# Fitting a minibinder to a DUF985 protein, side chain by side chain

The starting design is an 88-residue minibinder that lays a strand alongside one of its target's strands and rests a helix on the neighboring surface. The target is a DUF985 domain-containing protein from flowering plants (Mesangiospermae).

Target sequence: MATSLSVSPSPCSVPQISKDKVDRAVSSAIYFLLPAGEIARLHRIPCAETWHYYLGEPLTVFEVHDDGQIKITVVGPDLRQGQRPQYTVPPNVWFGAFLTCDIESFTEDGSVFVKAPGRDPAVHYSFVGVTCAPAFQFEDNELAAREDMKALAPKAEAFINYLVPS

Starting design: GRRRRVVDVNLRPLRGRLLMVEIVLRDSADGPPLATHRQPAEVSNRDHAALLAEVLSDLPARAVPGARIRTTAEWEGEEVFRREFIAR

Computed backbone of the complex, before any changes:
Amino acid sequence: MATSLSVSPSPCSVPQISKDKVDRAVSSAIYFLLPAGEIARLHRIPCAETWHYYLGEPLTVFEVHDDGQIKITVVGPDLRQGQRPQYTVPPNVWFGAFLTCDIESFTEDGSVFVKAPGRDPAVHYSFVGVTCAPAFQFEDNELAAREDMKALAPKAEAFINYLVPS
Amino acid sequence: GRRRRVVDVNLRPLRGRLLMVEIVLRDSADGPPLATHRQPAEVSNRDHAALLAEVLSDLPARAVPGARIRTTAEWEGEEVFRREFIAR
């Protein structure tokens, strides 16, 4: 039950997989280590992607939705602080990630974003699992373009600049 | 006194930014595998690969007290981490 909160273990029923003989596994999983000062760049995929906390610092998953709304979820072990040990990003939503403590303060609407001072990446990191259903394929990965994201969610410009570096 | 189990942790290039993590439990240093775990991992550079190897050395040590943990990691054809110790 470590693979997802919202995804059934049923056979692959997406129309493309069920109708066609496609070279795509039902799901994929990787280890992912994110040290201080590093980011997961804003991108989207046609798969549900679940983040699974293992150890280290919590990390923040940042989403931009097609209506311009943003969503911020902290993946981590502290349920009392509202952290979620497991969290699924829906297919085709723009998302990226950063260590929560690398950002000193931010607002949920994206209008405030203040970076913390740099920290030793050998000591400060998050270790998580990332699963996709259907399986991740590099060909499906779409990196966000900075100007498109700013047009979509203009109040979140600081997050976008951080997660789509030039 | 019982035979000393060994856990081998190997991180080797797979594709692009992916490494294959292989963790093998053995009854002895030269014995056949009792169990094997393989999982890709995404890392960005050699320092991240070395850090991941260090993290992955510590996990099996907690699960298999008394085992010899032997860890290696490779990045772009170069060994970037090596550790061997007895799990307490």
């Amino acid at each position: 039950m470590a693979t997802s909160l919202s995804v059934s273990p049923s056979p692959c029923s997406v129309p493309q997989i069920s109708k066609d003989k496609v070279d795509r596994a039902v799901s994929s999983a990787i280890y992912f280590l994110l040290p201080a000062g590093e980011i997961a760049r804003l991108h989207r995929i046609p798969c549900a992607e679940t983040w699974h906390y293992y150890l280290g610092e919590p990390l923040t998953v940042f989403e931009v939705h097609d209506d311009g709304q943003i969503k911020i979820t902290v993946v981590g072990p502290d349920l009392r602080q509202g952290q979620r040990p497991q969290y699924t990003v829906p297919p085709n939503v723009w998302f990226g990630a950063f260590l929560t403590c690398d950002i000193e303060s931010f607002t949920e609407d994206g209008s405030v974003f203040v970076k913390a001072p740099g920290r030793d990446p050998a000591v400060h990191y998050s270790f998580v699992g990332v699963t996709c259903a259907p399986a991740f394929q590099f060909e499906d990965n779409e990196l966000a373009a900075r100007e498109d994201m700013k047009a979509l969610a203009p109040k979140a410009e600081a997050f976008i600049n951080y997660l789509v570096p030039s | 006194g019982r035979r000393r189990r060994v856990v081998d942790v190997n991180l080797r290039p797979l594709r692009g930014r992916l490494l294959m993590v292989e963790i093998v439990l053995r009854d002895s240093a030269d014995g056949p595998p009792l169990a094997t775990h393989r999982q890709p991992a995404e890392v960005s550079n050699r320092d991240h690969a070395a850090l991941l190897a260090e993290v992955l050395s510590d996990l099996p040590a907690r699960a298999v007290p008394g085992a010899r943990i032997r860890t290696t990691a490779e990045w772009e054809g170069e060994e970037v981490f090596r550790r061997e110790f007895i799990a307490r």

On the binder's third strand, P40 and E42 form backbone hydrogen bonds with target Y31, while binder V21, H37, Q39 and A41 gather around the same tyrosine. The binder's first helix sets L51, L52, V55, L56 and L59 against a largely hydrophobic patch that includes target L33, L55, Y125 and F127.

Every structure and binding effect here is computed rather than measured. Each design is built from, and compared with, the best one so far, called the incumbent.

## The strands and the neighboring helix

Binder L18, on the second strand, only grazes target F138. Say we engineer in L18Y: is the prediction a gain, a loss, or no real change? No real change, so leucine stays. The tyrosine does settle against F138, but that contact brings no evident benefit.

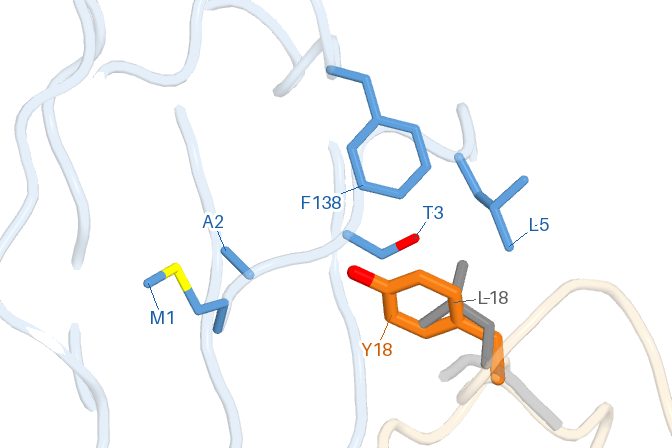
L18Y with target M1, A2, T3, L5 and F138, showing the old side chain in gray, the new one in orange and target residues in blue. Here and below, any dashes link polar atoms that lie close in one sampled model; the description keeps to bonds found in a majority of the models.

Binder E42 lies against target F32, L51 against L33, P35, A122 and Y125, and L52 against L33 and F127. Is a design with E42M, L51A and L52A predicted to be stronger or weaker than the incumbent? Far weaker. The binder shifts, and although M42 reaches target I30, A51 has no stable contact and A52 just brushes L33. Stripping hydrophobic bulk from the helix is the likely cause, though the mutations are not tested separately.

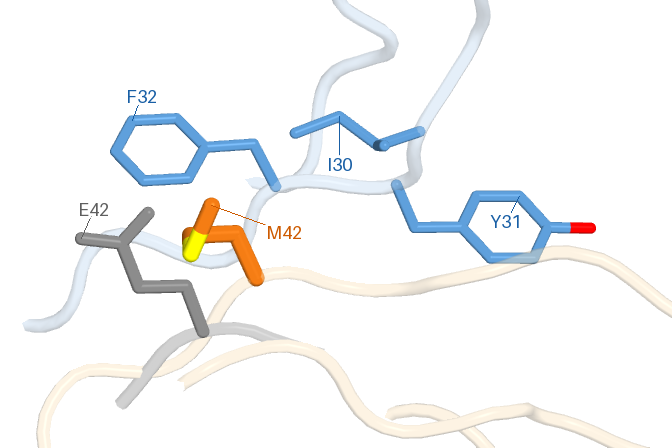
E42M with target I30, Y31 and F32.

E42Y alone puts a ring in place of the glutamate beside target F32. The claim is that it improves predicted binding: agree or disagree? Disagree; it's about equal, and the incumbent stands. Y42 touches F32 and bonds to the target's Y31 backbone just as glutamate does, so it seems to add little in this setting.

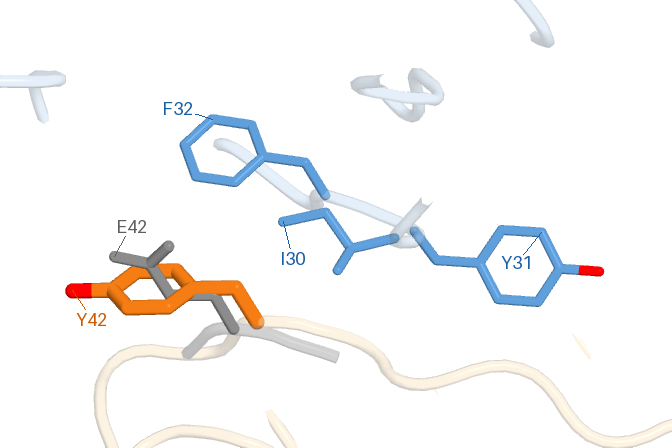
E42Y with target I30, Y31 and F32.

Binder R15 touches target F138, while P40 and E42 pair with Y31. So if we introduce R15W, P40I and E42W, does predicted binding go down? Yes, it drops steeply. The binder can no longer be placed reliably, leaving no contacts to interpret. The tryptophans may be too bulky, but no single mutation can be blamed.

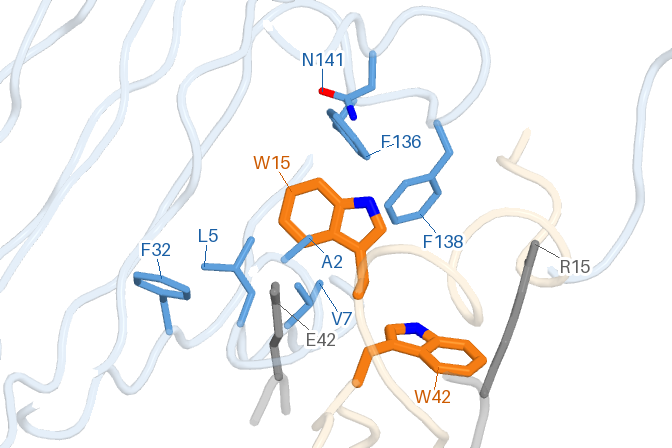
E42W and R15W with target residues including A2, F32, F136 and F138.

Binder H48, on the helix, rests on target P35 and E38, and E42 still lies against F32. Do E42M and H48N hurt modelled binding? No, they help, and this design becomes the incumbent. M42 keeps the backbone bond and touches target I30 and F138 as well as F32. Binder N48 stays on P35, and both it and S44 now hydrogen-bond to target E38. Wider nonpolar contact, the new polar bonds or both could be responsible.

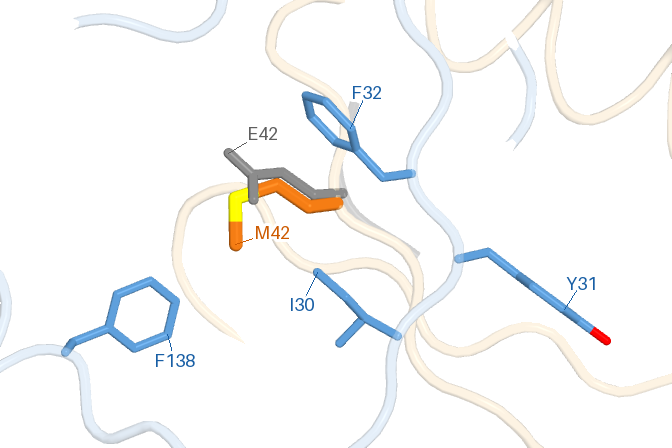
E42M with target I30, Y31, F32 and F138.

## The helix and the strands away from the target

Binder A41 touches target Y31, L52 touches L33 and F127, and L56 also meets F127. Do A41T, L52F and L56V impair predicted binding? Yes, severely, and no trustworthy bound arrangement emerges. Threonine and valine both branch close to the backbone, which might crowd the strand interface or suit the helix poorly, but that is conjecture.

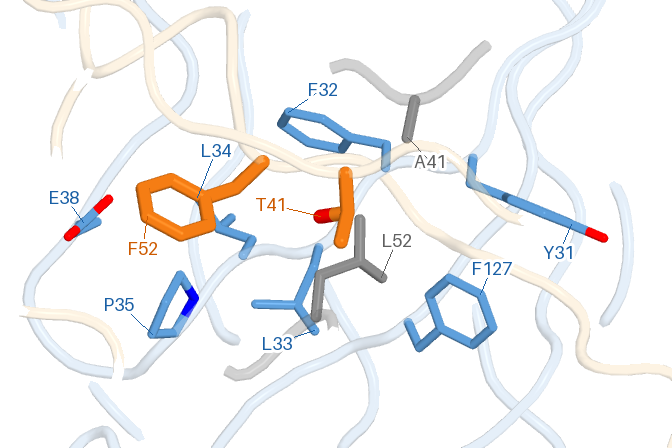
L52F and A41T, laid onto the earlier design's pose, with target residues including Y31, L33 and F127.

Binder T72 and E79, on the fourth and fifth strands, make no lasting contact with the target. Say we put in T72V and E79V: gain, loss, or no real change? No real change is predicted, and neither is kept. Valine generally suits strands, but these valines do not engage the target either.

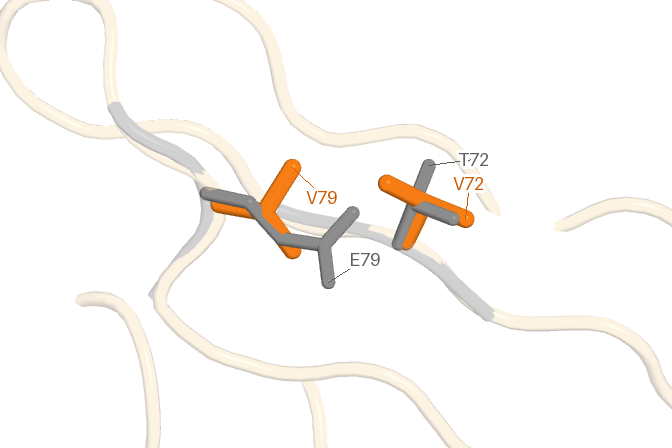
T72V and E79V, with no target residue near enough to draw.

Binder N48 touches target P35 and hydrogen-bonds to E38. Which better describes the N48M design, stronger or weaker than the incumbent? Weaker, by prediction. Methionine reaches both residues but cannot supply the hydrogen bond, and binder L51 loses touch with P35. A small polar group seems a better partner for the target's glutamate.

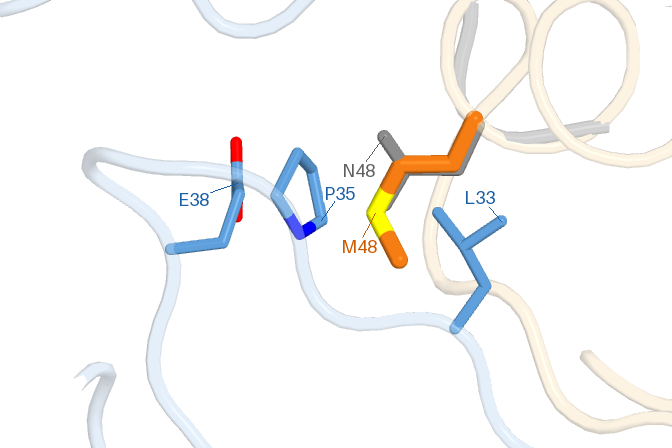
N48M with target L33, P35 and E38.

Binder L52 sits against target L33 and F127. Suppose someone claims that L52F alone makes a better binder: agree or disagree? Disagree; predicted binding is about equal, so leucine remains. The ring keeps both contacts and adds target Y31. Since it is tolerated here, the earlier loss with A41T and L56V probably comes from those mutations or from the combination.

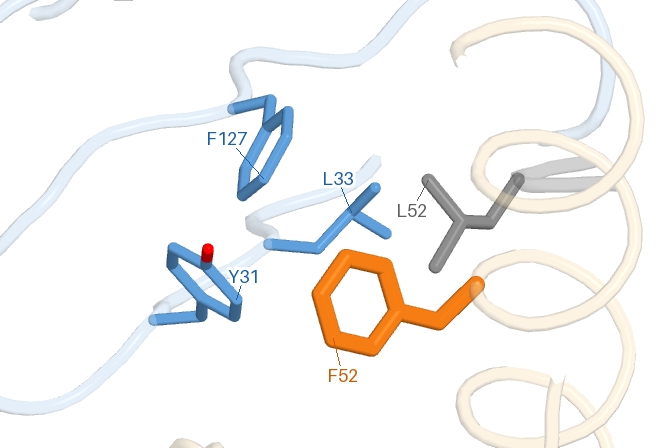
L52F with target Y31, L33 and F127.

## The pairing strand and the loop beyond it

In the incumbent, binder Q39 lies over target A29 and Y31. If we introduce Q39Y, does computed binding go down? Yes, a long way. The tyrosine keeps Y31 but trades A29 for target V7, while binder P40 picks up target I30. A ring may fit poorly along this strand, though these contact changes hardly explain so large a drop.

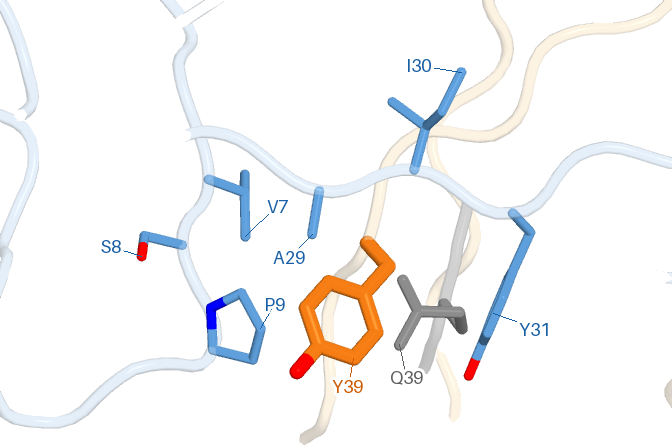
Q39Y with target V7, S8, P9, A29, I30 and Y31.

Binder S44, in a loop, hydrogen-bonds to target E38; on the helix, V55 touches target Y125 and P60 has no regular partner. Do S44F, V55I and P60A hurt predicted binding? No, they help, and all three pass into the new incumbent. F44 nestles among target F32, L34, P35, E38 and I39, and binder I55 reaches F127 as well as Y125. Binder M42 gains a backbone bond to target L33 but leaves I30 and F138, and the hydrogen bonds from binder positions 44 and 48 to E38 disappear. Added hydrophobic burial and longer strand pairing plausibly outweigh those losses, though each mutation's share is unknown.

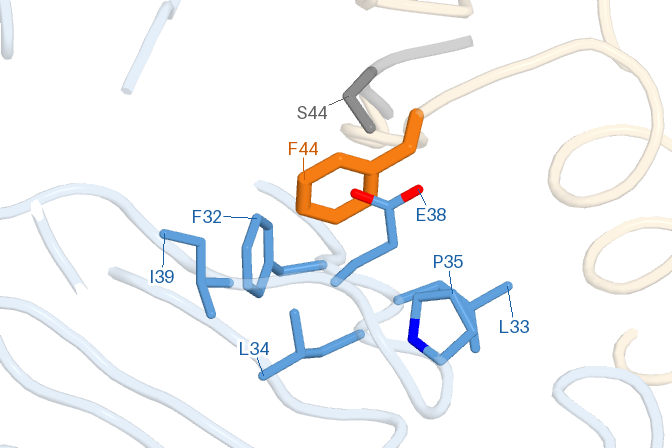
S44F with target F32, L33, L34, P35, E38 and I39.

Binder M42 now touches target F32 and pairs with the backbone of Y31 and L33. Does M42Y impair binding? No, it is predicted to improve it, and this design takes over as incumbent. Y42 preserves those interactions and adds target A2, while binder N48 and L52 gain contact with L33. Tyrosine made no difference against glutamate earlier, so its value may depend on the remodelled surroundings, as well as on which residue it replaces.

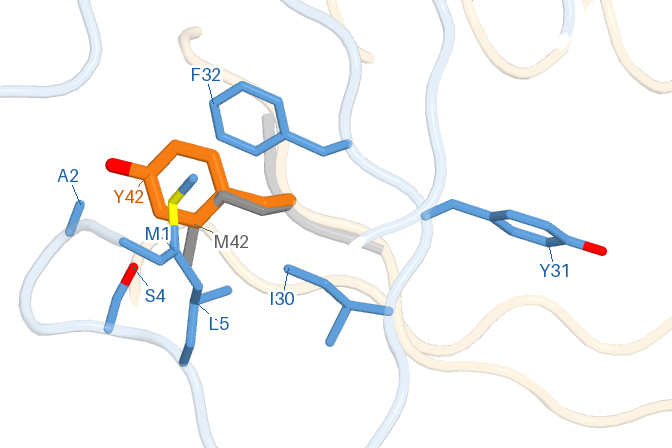
M42Y with target residues including A2, I30, Y31 and F32.

Binder Y42 leans on target A2 and F32. Say we make Y42L: should we expect a gain, a loss, or no real change? A predicted loss. Leucine keeps the backbone bonds and swaps A2 for target I30, and binder N45 gains a hydrogen bond to E38. However, binder F44 comes off target P35, and N48 and L52 come off L33. The tyrosine may help seat the neighboring loop and helix.

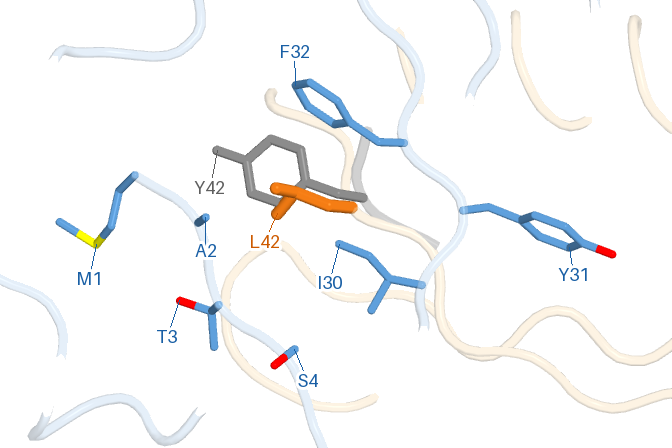
Y42L with target residues including A2, I30, Y31 and F32.

## Around target Y31

Binder H37 hydrogen-bonds to target Y31, L52 touches L33 and F127, and L56 touches F127. Is the design with H37N, L52Y and L56A stronger or weaker than the incumbent? Much weaker, as modelled. Y52 adds contact with Y31, but N37 scarcely reaches it and A56 loses F127. The binder shifts: V21 leaves Y31, and Y42 loses its backbone bond to target L33, although binder N48 gains a bond there. Shortening the side chains that hold the target's aromatic rings is a likely cause, and the larger Y52 may contribute.

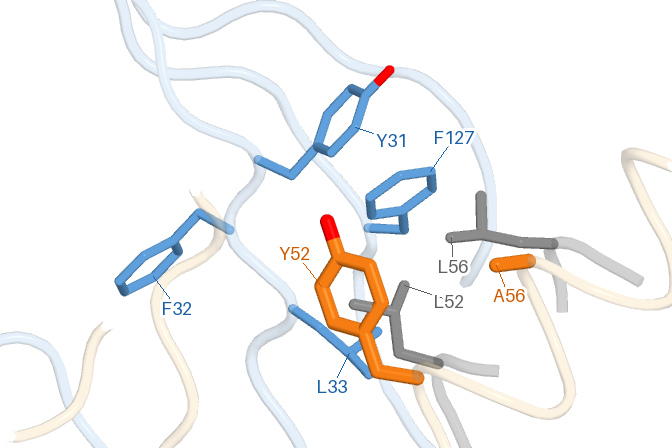
L52Y and L56A with target Y31, F32, L33 and F127.

Binder Q39 currently spans target A29, I30 and Y31. The claim this time is that Q39W binds better: agree or disagree? Disagree; it is predicted to bind worse. Tryptophan retains those contacts and even adds a hydrogen bond to the A29 backbone, so the contacts do not account for the result. Together with Q39Y, it suggests that large aromatics suit this position poorly.

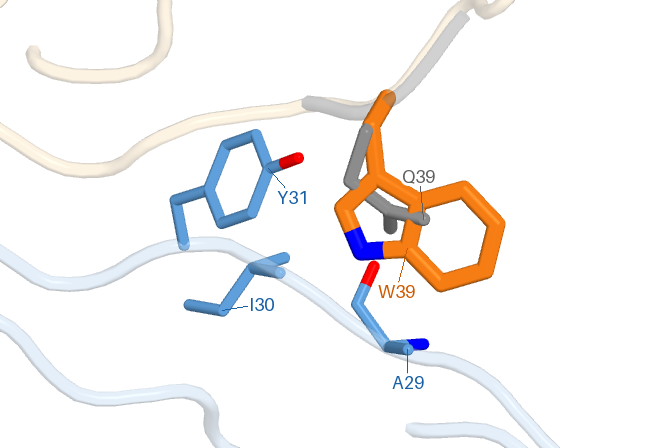
Q39W with target A29, I30 and Y31.

## The loop and its flanking contacts

Binder F44 sits among target F32, L34, P35, E38 and I39, N48 touches L33 and P35, and L59 meets target L55. So if we introduce F44Y, N48H and L59A, does predicted binding fall? Yes, sharply. Y44 gains a hydrogen bond to the target's I39 backbone but loses P35, H48 trades L33 for E38, and A59 falls out of contact. Binder L52 and I55 also lose target L33. Looser packing along the helix is a reasonable explanation, but it cannot be pinned on one mutation.

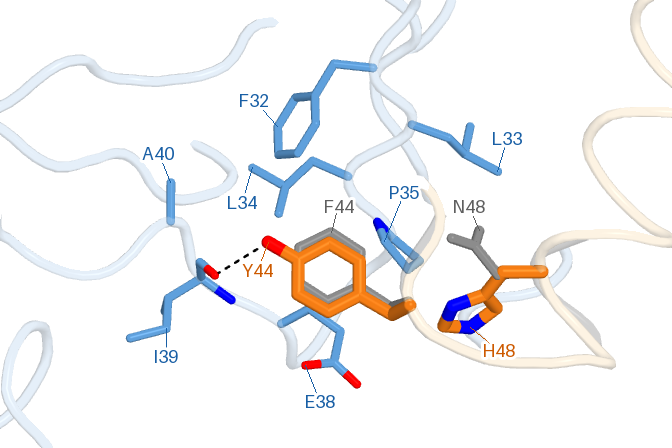
F44Y and N48H with target residues including F32, L33, L34, P35, E38 and I39.

Binder Y42 and F44 share target F32, with Y42 also touching A2 and F44 covering the patch around L34 and I39. Do Y42L and F44K together hurt binding? Yes, the prediction is weaker binding. K44 hydrogen-bonds to the target's I39 backbone but gives up the ring's packing. Binder N48 regains its bond to E38, yet L42, N48 and L52 lose their hold on target L33, and R15 leaves F138. Y42L is already unfavorable alone, so lysine's own cost is uncertain.

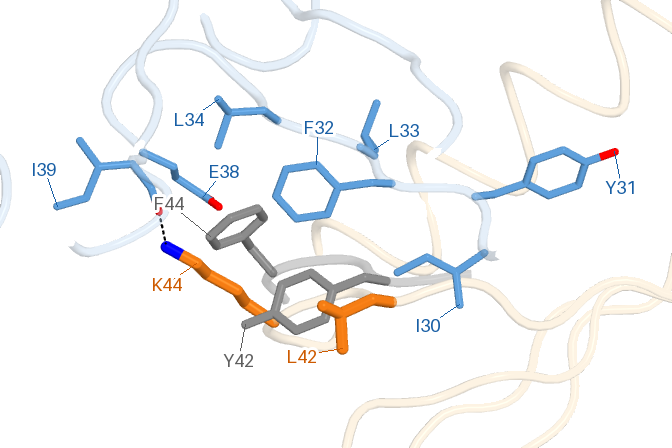
Y42L and F44K with target I30, Y31, F32, L33, L34, E38 and I39.

## What this target wants from a binder

The best design overall carries E42Y, S44F, H48N, V55I and P60A relative to the start. It is predicted to bind far better than the starting design, with a confidently modelled interface.

Final design: GRRRRVVDVNLRPLRGRLLMVEIVLRDSADGPPLATHRQPAYVFNRDNAALLAEILSDLAARAVPGARIRTTAEWEGEEVFRREFIAR

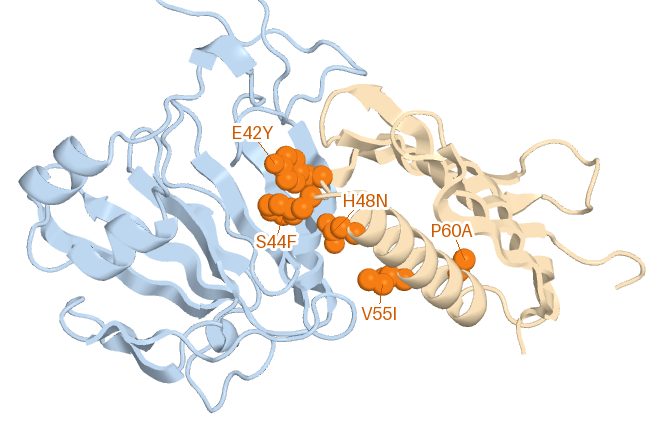
The whole final complex, with the target in pale blue, the binder in pale orange and side chains that differ from the start as orange spheres.

The predictions favor a binder strand that pairs with target Y31 and L33 through the backbone at positions 40 and 42, with binder V21, H37, Q39 and A41 surrounding Y31. At binder position 39, glutamine does better than either aromatic tried. At 42, tyrosine beats methionine and leucine in the later designs. Phenylalanine at binder position 44 covers the patch around target F32, L34 and I39, although its benefit is only seen alongside other mutations.

On the binder's helix, the predictions favor asparagine over methionine at 48, followed by substantial hydrophobic side chains at 51, 52, 55, 56 and 59 to cover target L33, L55, Y125 and F127. Leucine and isoleucine serve well, and phenylalanine is tolerated at 52.

They argue against trimming that helix face, since every design that cuts one of its leucines to alanine or valine fares far worse, always in company with other mutations. They also discourage adding bulk merely to collect contacts: an extra touch or hydrogen bond often brings no predicted gain, and the favored designs keep the strand, loop and helix seated together.